User: How does this minibinder sit on its target, a bacterial chorismate mutase?
Target sequence: MAVRGIRGANQVPENTAESILAATRELLLAICRANPHLRPEDMASIFFTLTPDLNAAYPAYAARQLGWTQVPLLSAQEVAVPDAMPRLVRVLILWNTDLPQQAIRHVYLGPTARLRPDLDHGPLPPPPPPSSPCAPRGDLP
Starting design: SAEALMQSIRSGYNQLEVLIEWYEARDPEFAARAKAALEAGDYEEMERLLEEQLKKKPKDKLLKLLIIIIKEFRSFRRRYEEYIRHHQ

Modelled complex:
Amino acid sequence: MAVRGIRGANQVPENTAESILAATRELLLAICRANPHLRPEDMASIFFTLTPDLNAAYPAYAARQLGWTQVPLLSAQEVAVPDAMPRLVRVLILWNTDLPQQAIRHVYLGPTARLRPDLDHGPLPPPPPPSSPCAPRGDLP
Amino acid sequence: SAEALMQSIRSGYNQLEVLIEWYEARDPEFAARAKAALEAGDYEEMERLLEEQLKKKPKDKLLKLLIIIIKEFRSFRRRYEEYIRHHQ
Repeated sequence: MAVRGIRGANQVPENTAESILAATRELLLAICRANPHLRPEDMASIFFTLTPDLNAAYPAYAARQLGWTQVPLLSAQEVAVPDAMPRLVRVLILWNTDLPQQAIRHVYLGPTARLRPDLDHGPLPPPPPPSSPCAPRGDLP
Repeated sequence: SAEALMQSIRSGYNQLEVLIEWYEARDPEFAARAKAALEAGDYEEMERLLEEQLKKKPKDKLLKLLIIIIKEFRSFRRRYEEYIRHHQ
């Protein structure tokens, strides 16, 4: 069993709690679609950062909204580099998996894709099966 | 801004799409109805369908999440429509 890192980013439209949480959920869902074997019970931790122009919510709360209540979460402020892209949420997921490194799919949404041009992959895999392992688990009878 | 609202609307639509697909395993006939409402742009009907289904499955956290997101999505859409009306 190895630990693999999944990286991602999204841009938040404005500094409001609603926008921060929605953009973070979008990013986490896209990561689940790109990594169809990812399950919350196999996540060792999730780290979130926000750029300094975002302070209206903890992005980690989006993971709790998805039902990932057993995953350790940490939110932090990103380094305030001048002229950096504004209003970013970044994520790092540590994933306990037997998958090789080349199977890990990082996700950079919208304008954040230019932060990692080296990660231009071909078409995304098909959507996960209807019973995705990332779906909230506490609602199954 | 209008651009911020449009981005939020697009994000909400994408999230609703994914979560409805996730719901197929739980009730495929319901998921098909909800998907049809989403694709038709009948978001009031989609919200009504989700609330009706939650009454049948009140502990279903995926339905609760879907309801949160459809309400956010419709709020962003109303704000965008008001912005466009006010500026034109």

Reply: All structures and binding effects here are predicted by computation, not measured. Binder helix 1 runs past target P13, E26 and L29 to a proline-rich loop around P130 to P136. Binder helix 4 meets that loop and target E18, R25, Q65 and L66. Each variant is made from, and compared with, the best design so far, the incumbent.

User: Is the binder swap L62D harmful or helpful?

Reply: Very harmful, the prediction says. L62, in helix 4, rests against target P136, and with aspartate no reliable complex emerges. A charged group probably suits that nonpolar ring poorly.

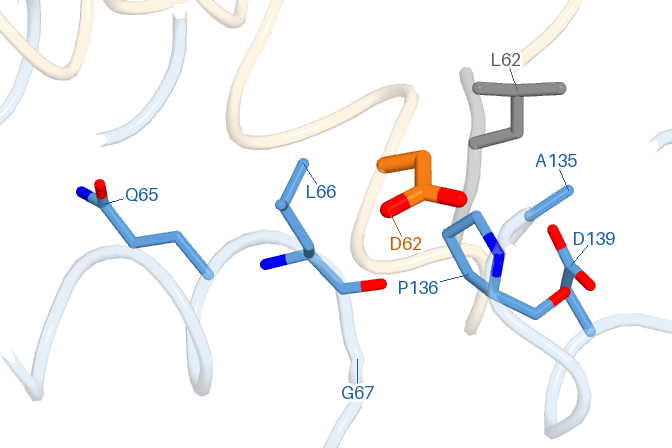
L62D overlaid on the earlier pose near target L66 and P136, with the old side chain gray, the new one orange and target residues blue. Here and below, any dashes link polar atoms that lie close in one sampled model; the text follows the consensus of the predictions, so the two can differ.

User: Can the K59L and R79E variant out-bind the incumbent?

Reply: No, it is predicted to fall far short, with no dependable pose. Loop residue K59 only grazes target G138 and D139, while R79 in helix 4 forms a salt bridge with target E18. Reversing that charge could cause repulsion, but either swap may be responsible.

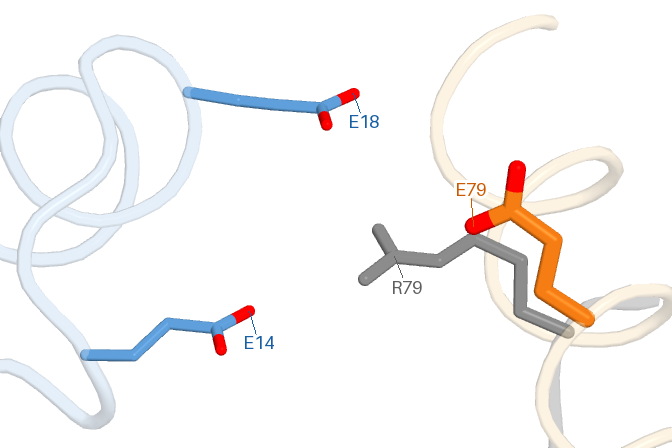
R79E overlaid on the earlier pose, with target E14 and E18.

User: Rank N14R against the incumbent: which binds more strongly?

Reply: Neither; they look equivalent in the prediction. In helix 1, arginine turns a glancing contact with target E26 into a salt bridge, and binder E21 reaches target P127. The added contacts bring no clear benefit, so N14 stays.

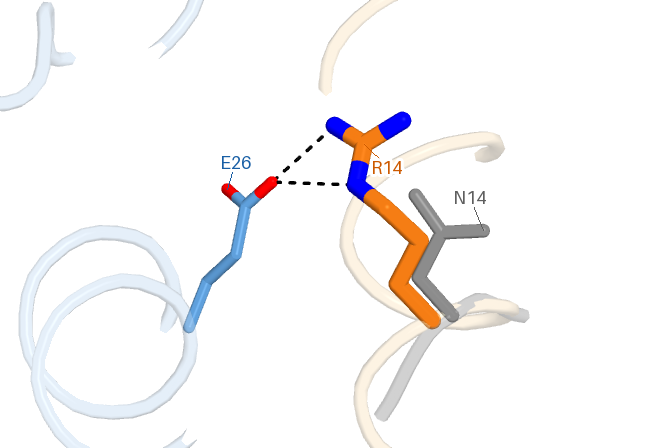
N14R beside target E26.

User: Which way does K59R move binding?

Reply: Upward: predicted binding improves, and this becomes the incumbent. The contacts don't explain why. Arginine keeps the charge and merely brushes target G138, while binder V18 loses its contact with target R33.

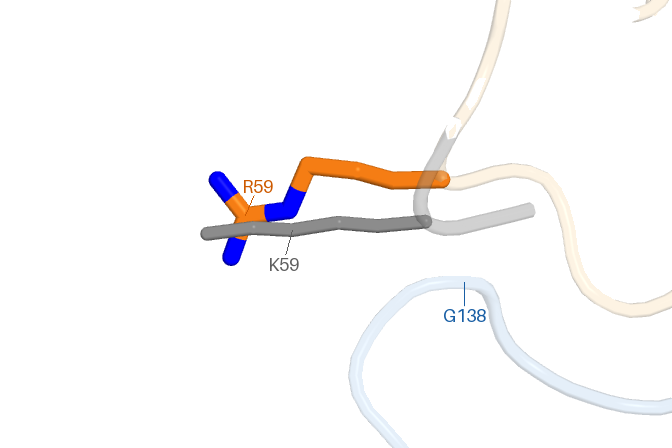
K59R beside target G138.

User: Does K61M hurt or help?

Reply: It is predicted to hurt badly. K61, in helix 4, lies against target R137 and G138, and methionine leaves the binder without a convincing placement. It has a similar length but no charge, suggesting that the charge matters.

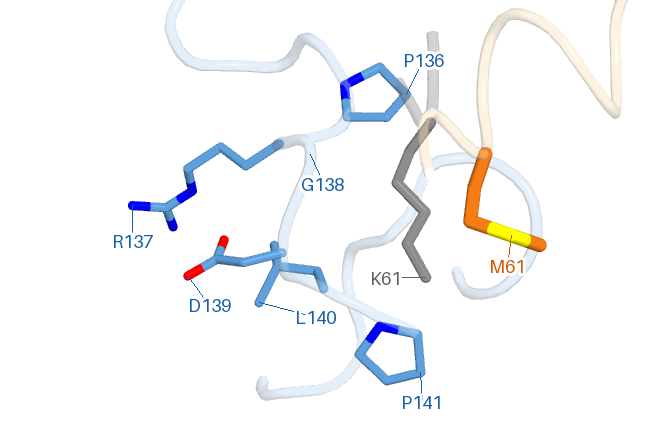
K61M overlaid on the earlier pose, with target P136 through P141.

User: Can R26K beat the incumbent?

Reply: No, its computed binding is far weaker. Binder R26, in helix 1, hydrogen-bonds to the backbone of target P136, whereas lysine just skims target G138. Other contacts shift: binder N14 and E21 lose links to target E26 and R33, though binder R79 gains one to target E14. Charge alone seems unable to replace arginine's reach and hydrogen bonding.

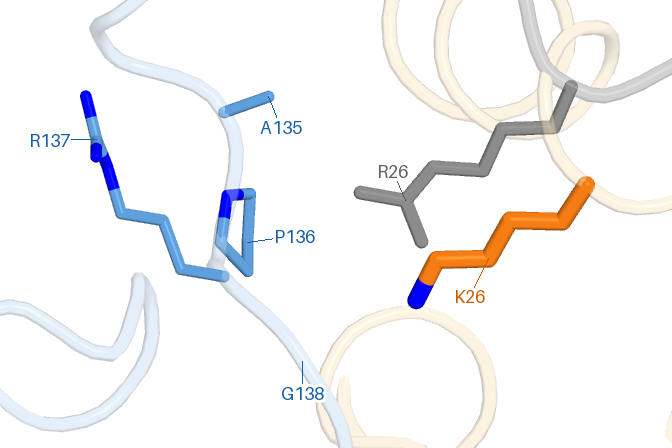
R26K with target A135 through G138.

User: Which binds more strongly, the incumbent or the K61D and E72W variant?

Reply: The incumbent, by a wide predicted margin; the variant finds no reliable pose. Aspartate reverses the charge beside target R137 and G138. Tryptophan removes the helix 4 salt bridge from E72 to target R25, along with a like-charge approach to target E18. Their effects can't be separated.

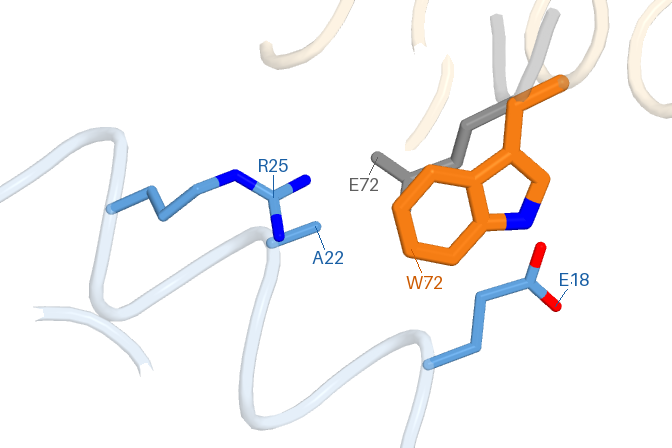
E72W overlaid on the earlier pose, with target E18, A22 and R25.

User: In which direction do A4Q and R59M take binding?

Reply: Sharply downward in the prediction, with no trustworthy complex. Small A4, in helix 1, sits against target P13, where glutamine may crowd. Methionine removes the loop's charge near target G138. Either could be the cause.

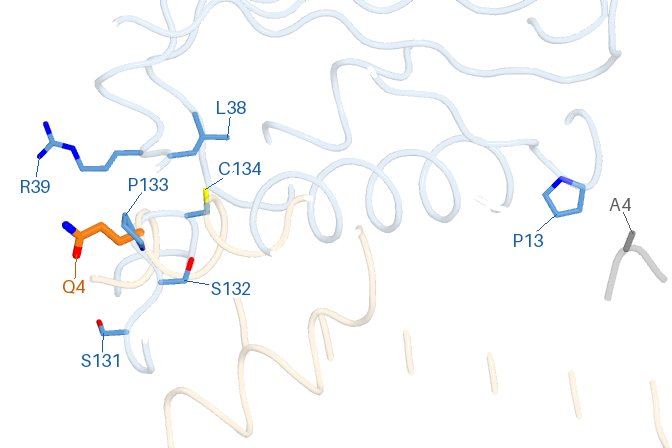
A4Q overlaid on the earlier pose, with target residues including P13.

User: Are Q7L and R79S together harmful or helpful?

Reply: Very harmful, by prediction, and the placement becomes uncertain. Q7, in helix 1, touches target P13 and hydrogen-bonds to the backbone of target Q11, a bond leucine's side chain cannot make. Serine cannot keep R79's salt bridge to target E18. Neither loss is tested alone.

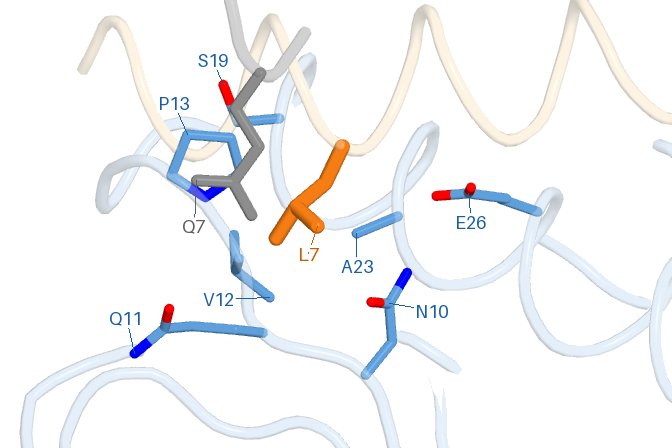
Q7L overlaid on the earlier pose near target Q11 and P13.

User: Can Q15A out-bind the incumbent?

Reply: No, it is expected to bind far worse, and no firm pose emerges. Q15, in helix 1, hydrogen-bonds to target R25 and the backbone of A22, and nestles against target R25, E26 and L29. Alanine is short and nonpolar, so the swap probably removes an anchor.

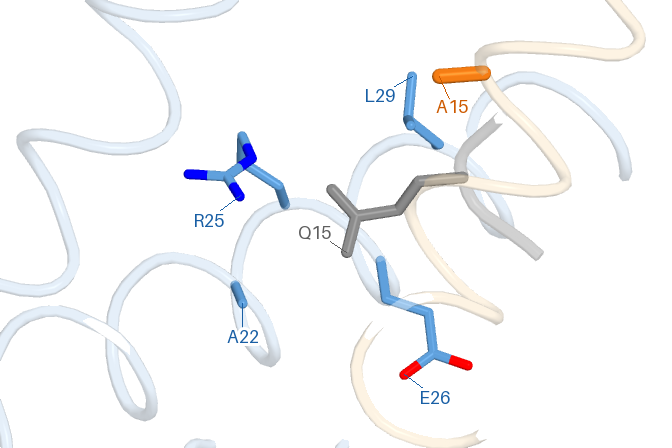
Q15A overlaid on the earlier pose, with target A22, R25, E26 and L29.

User: How does F76E rank against the incumbent?

Reply: The variant is predicted to be stronger and takes over. F76, in helix 4, leans on target E18, while glutamate makes no lasting contact. Elsewhere, binder E17 pairs with target R33, and binder L62 and L65 gain target L66 and R25, while binder A4 and K61 lose contacts. The benefit may come from this resettling.

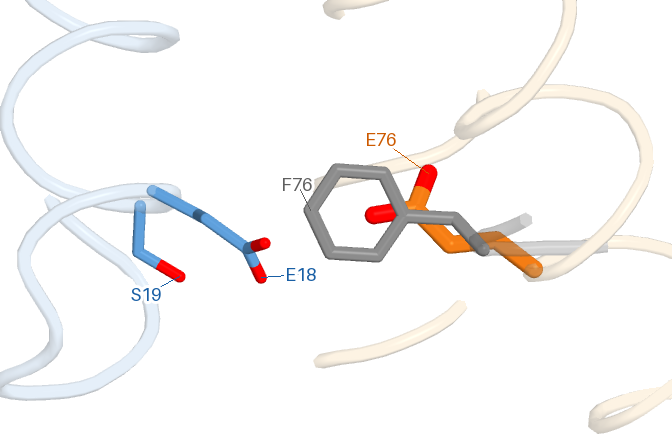
F76E with target E18 and S19.

User: Which way does binding go with S8L?

Reply: Steeply down, as modelled. S8, in helix 1, has only a faint contact with target P13. With leucine the binder adopts a different pose, where this residue makes a backbone hydrogen bond to target R105. The original arrangement may lack room for the larger side chain.

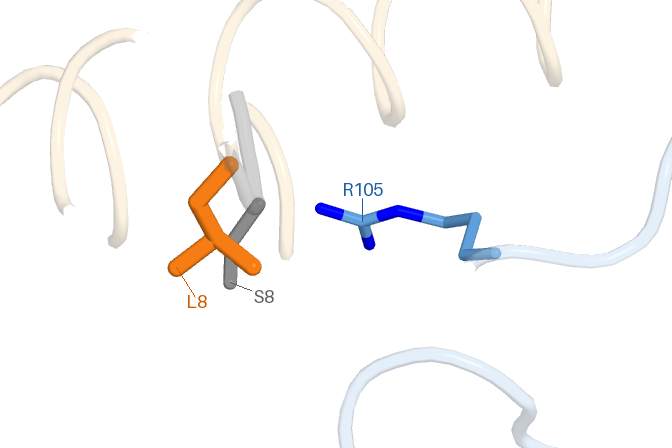
S8L with target R105, the earlier binder overlaid on the new pose.

User: Do S75R and E76Y hurt or help?

Reply: They are predicted to help, and both carry forward. Neither old helix 4 residue holds a steady target contact. Now R75 forms a salt bridge with target E18, and Y76 both lies against it and hydrogen-bonds to it. Binder E72 also regains its bridge to target R25. A positive charge and a hydroxyl plausibly suit the acidic E18, though the credit belongs to the pair.

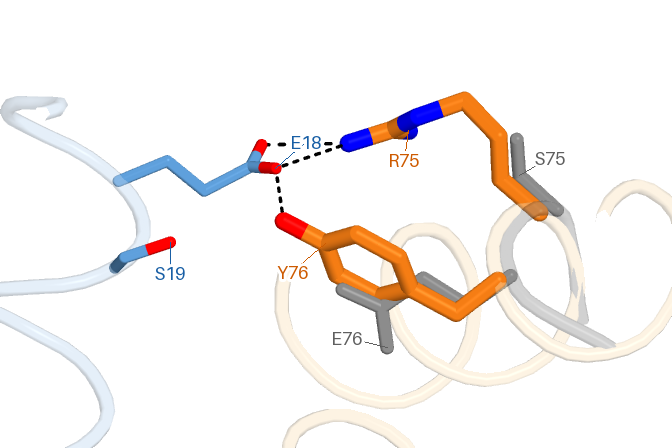
S75R and E76Y with target E18 and S19.

User: Can the S11Y and E17V variant outdo the incumbent?

Reply: No, predicted binding is weaker. In helix 1, tyrosine trades serine's hydrogen bond to target E26 for bonds to target N10 and the Q11 backbone, and spreads over target P13, A22, A23 and E26. But binder Q7 loses its own bond to that backbone, and valine drops the salt bridge to target R33. These losses may outweigh the gains, with neither swap isolated.

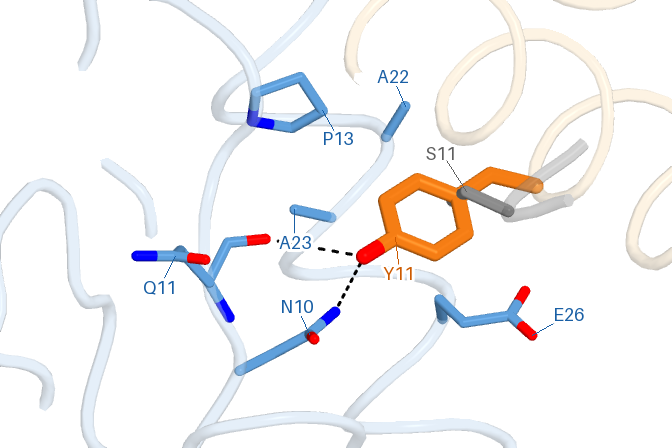
S11Y with target N10, Q11, P13, A22, A23 and E26.

User: Rank the L62R and I69L variant against the incumbent.

Reply: The incumbent is far stronger in the prediction, and the variant has no credible pose. Arginine puts a charge where L62 meets target L66 and P136, while leucine reshapes the helix 4 side chain touching target R25. As with L62D, charge may be the trouble, but I69L could contribute.

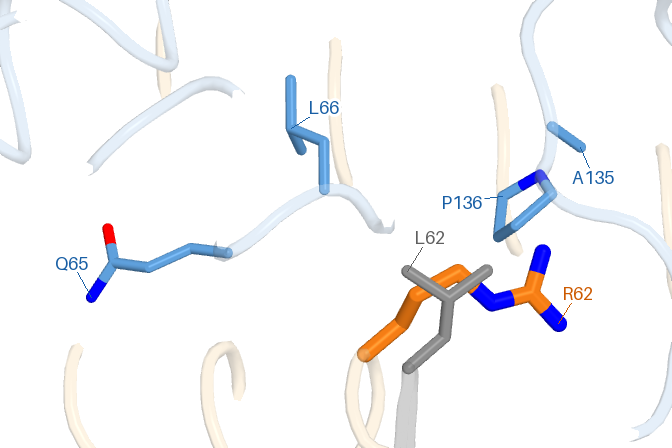
L62R overlaid on the earlier pose, with target Q65, L66, A135 and P136.

User: What direction does binding take with A25F?

Reply: Downward, with a large predicted loss. In helix 1, phenylalanine keeps alanine's contacts with target P130 and S131 and adds S132. However, binder Q15, L62 and L65 lose packing against target A22, L66 and R25, respectively. The ring may nudge the binder out of its fit.

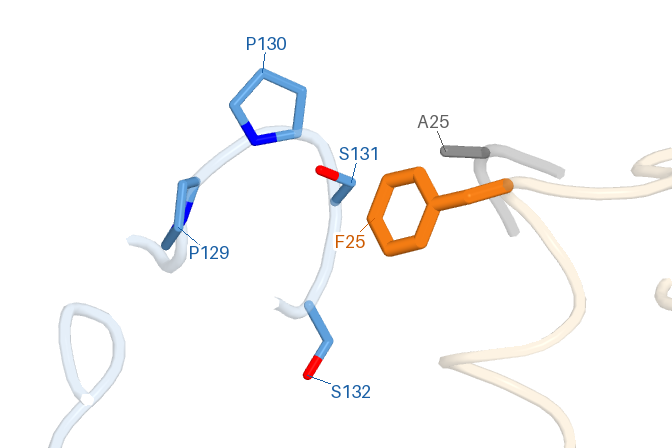
A25F with target P129 through S132.

User: Is K61R harmful or helpful?

Reply: Neither, according to the prediction, so lysine stays. K61 now only grazes target P141, and arginine has no persistent contact. Given the loss with methionine, positive charge here may count for more than any particular contact.

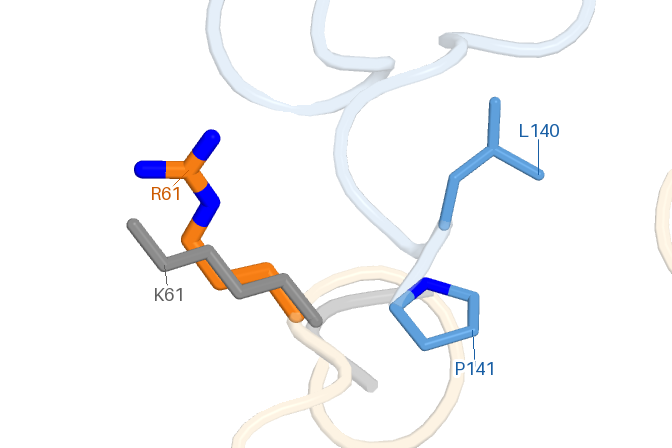
K61R with target L140 and P141.

User: Which design comes out best overall?

Reply: The one carrying K59R, S75R and F76Y. It is predicted to bind far better than the starting design, with a confidently modelled interface.
Final design: SAEALMQSIRSGYNQLEVLIEWYEARDPEFAARAKAALEAGDYEEMERLLEEQLKKKPRDKLLKLLIIIIKEFRRYRRRYEEYIRHHQ

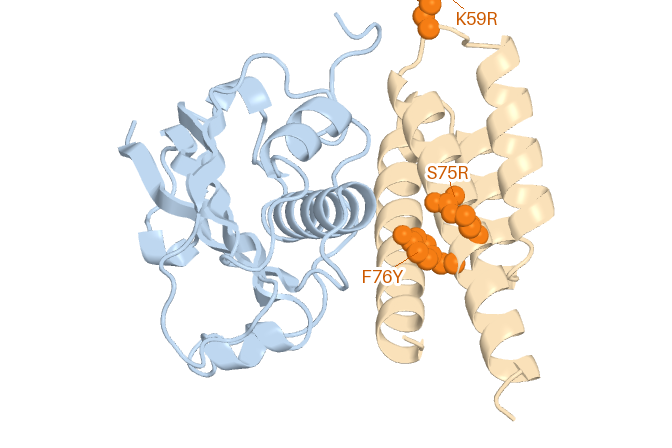
The final complex, target pale blue and binder pale orange, with side chains that differ from the start as orange spheres.

User: What does this target want from a binder?

Reply: The predictions favor a helix 1 anchored by glutamine at 15, against target A22, R25, E26 and L29. Around it, binder Q7, S11 and N14 hydrogen-bond to target Q11 and E26, binder E17 and E21 pair with target R33, and binder V18, L19 and W22 cover target L29, with W22 also reaching the proline-rich loop. Many of these are not tested individually.

On helix 4, they favor nonpolar L62 against target L66 and P136, with binder L65, I69 and E72 around target R25, and the R75 and Y76 pair at target E18. Arginine is preferred over lysine at binder positions 26 and 59, and either serves at 61, despite few direct contacts.

They disfavor bulk at binder positions 8 and 25, charge at 62, trimming Q15 and removing the charge at 61. Both variants replacing R79 also fare badly, though each carries a second swap. Added contacts alone are no guarantee of better predicted binding, especially when they disturb existing ones.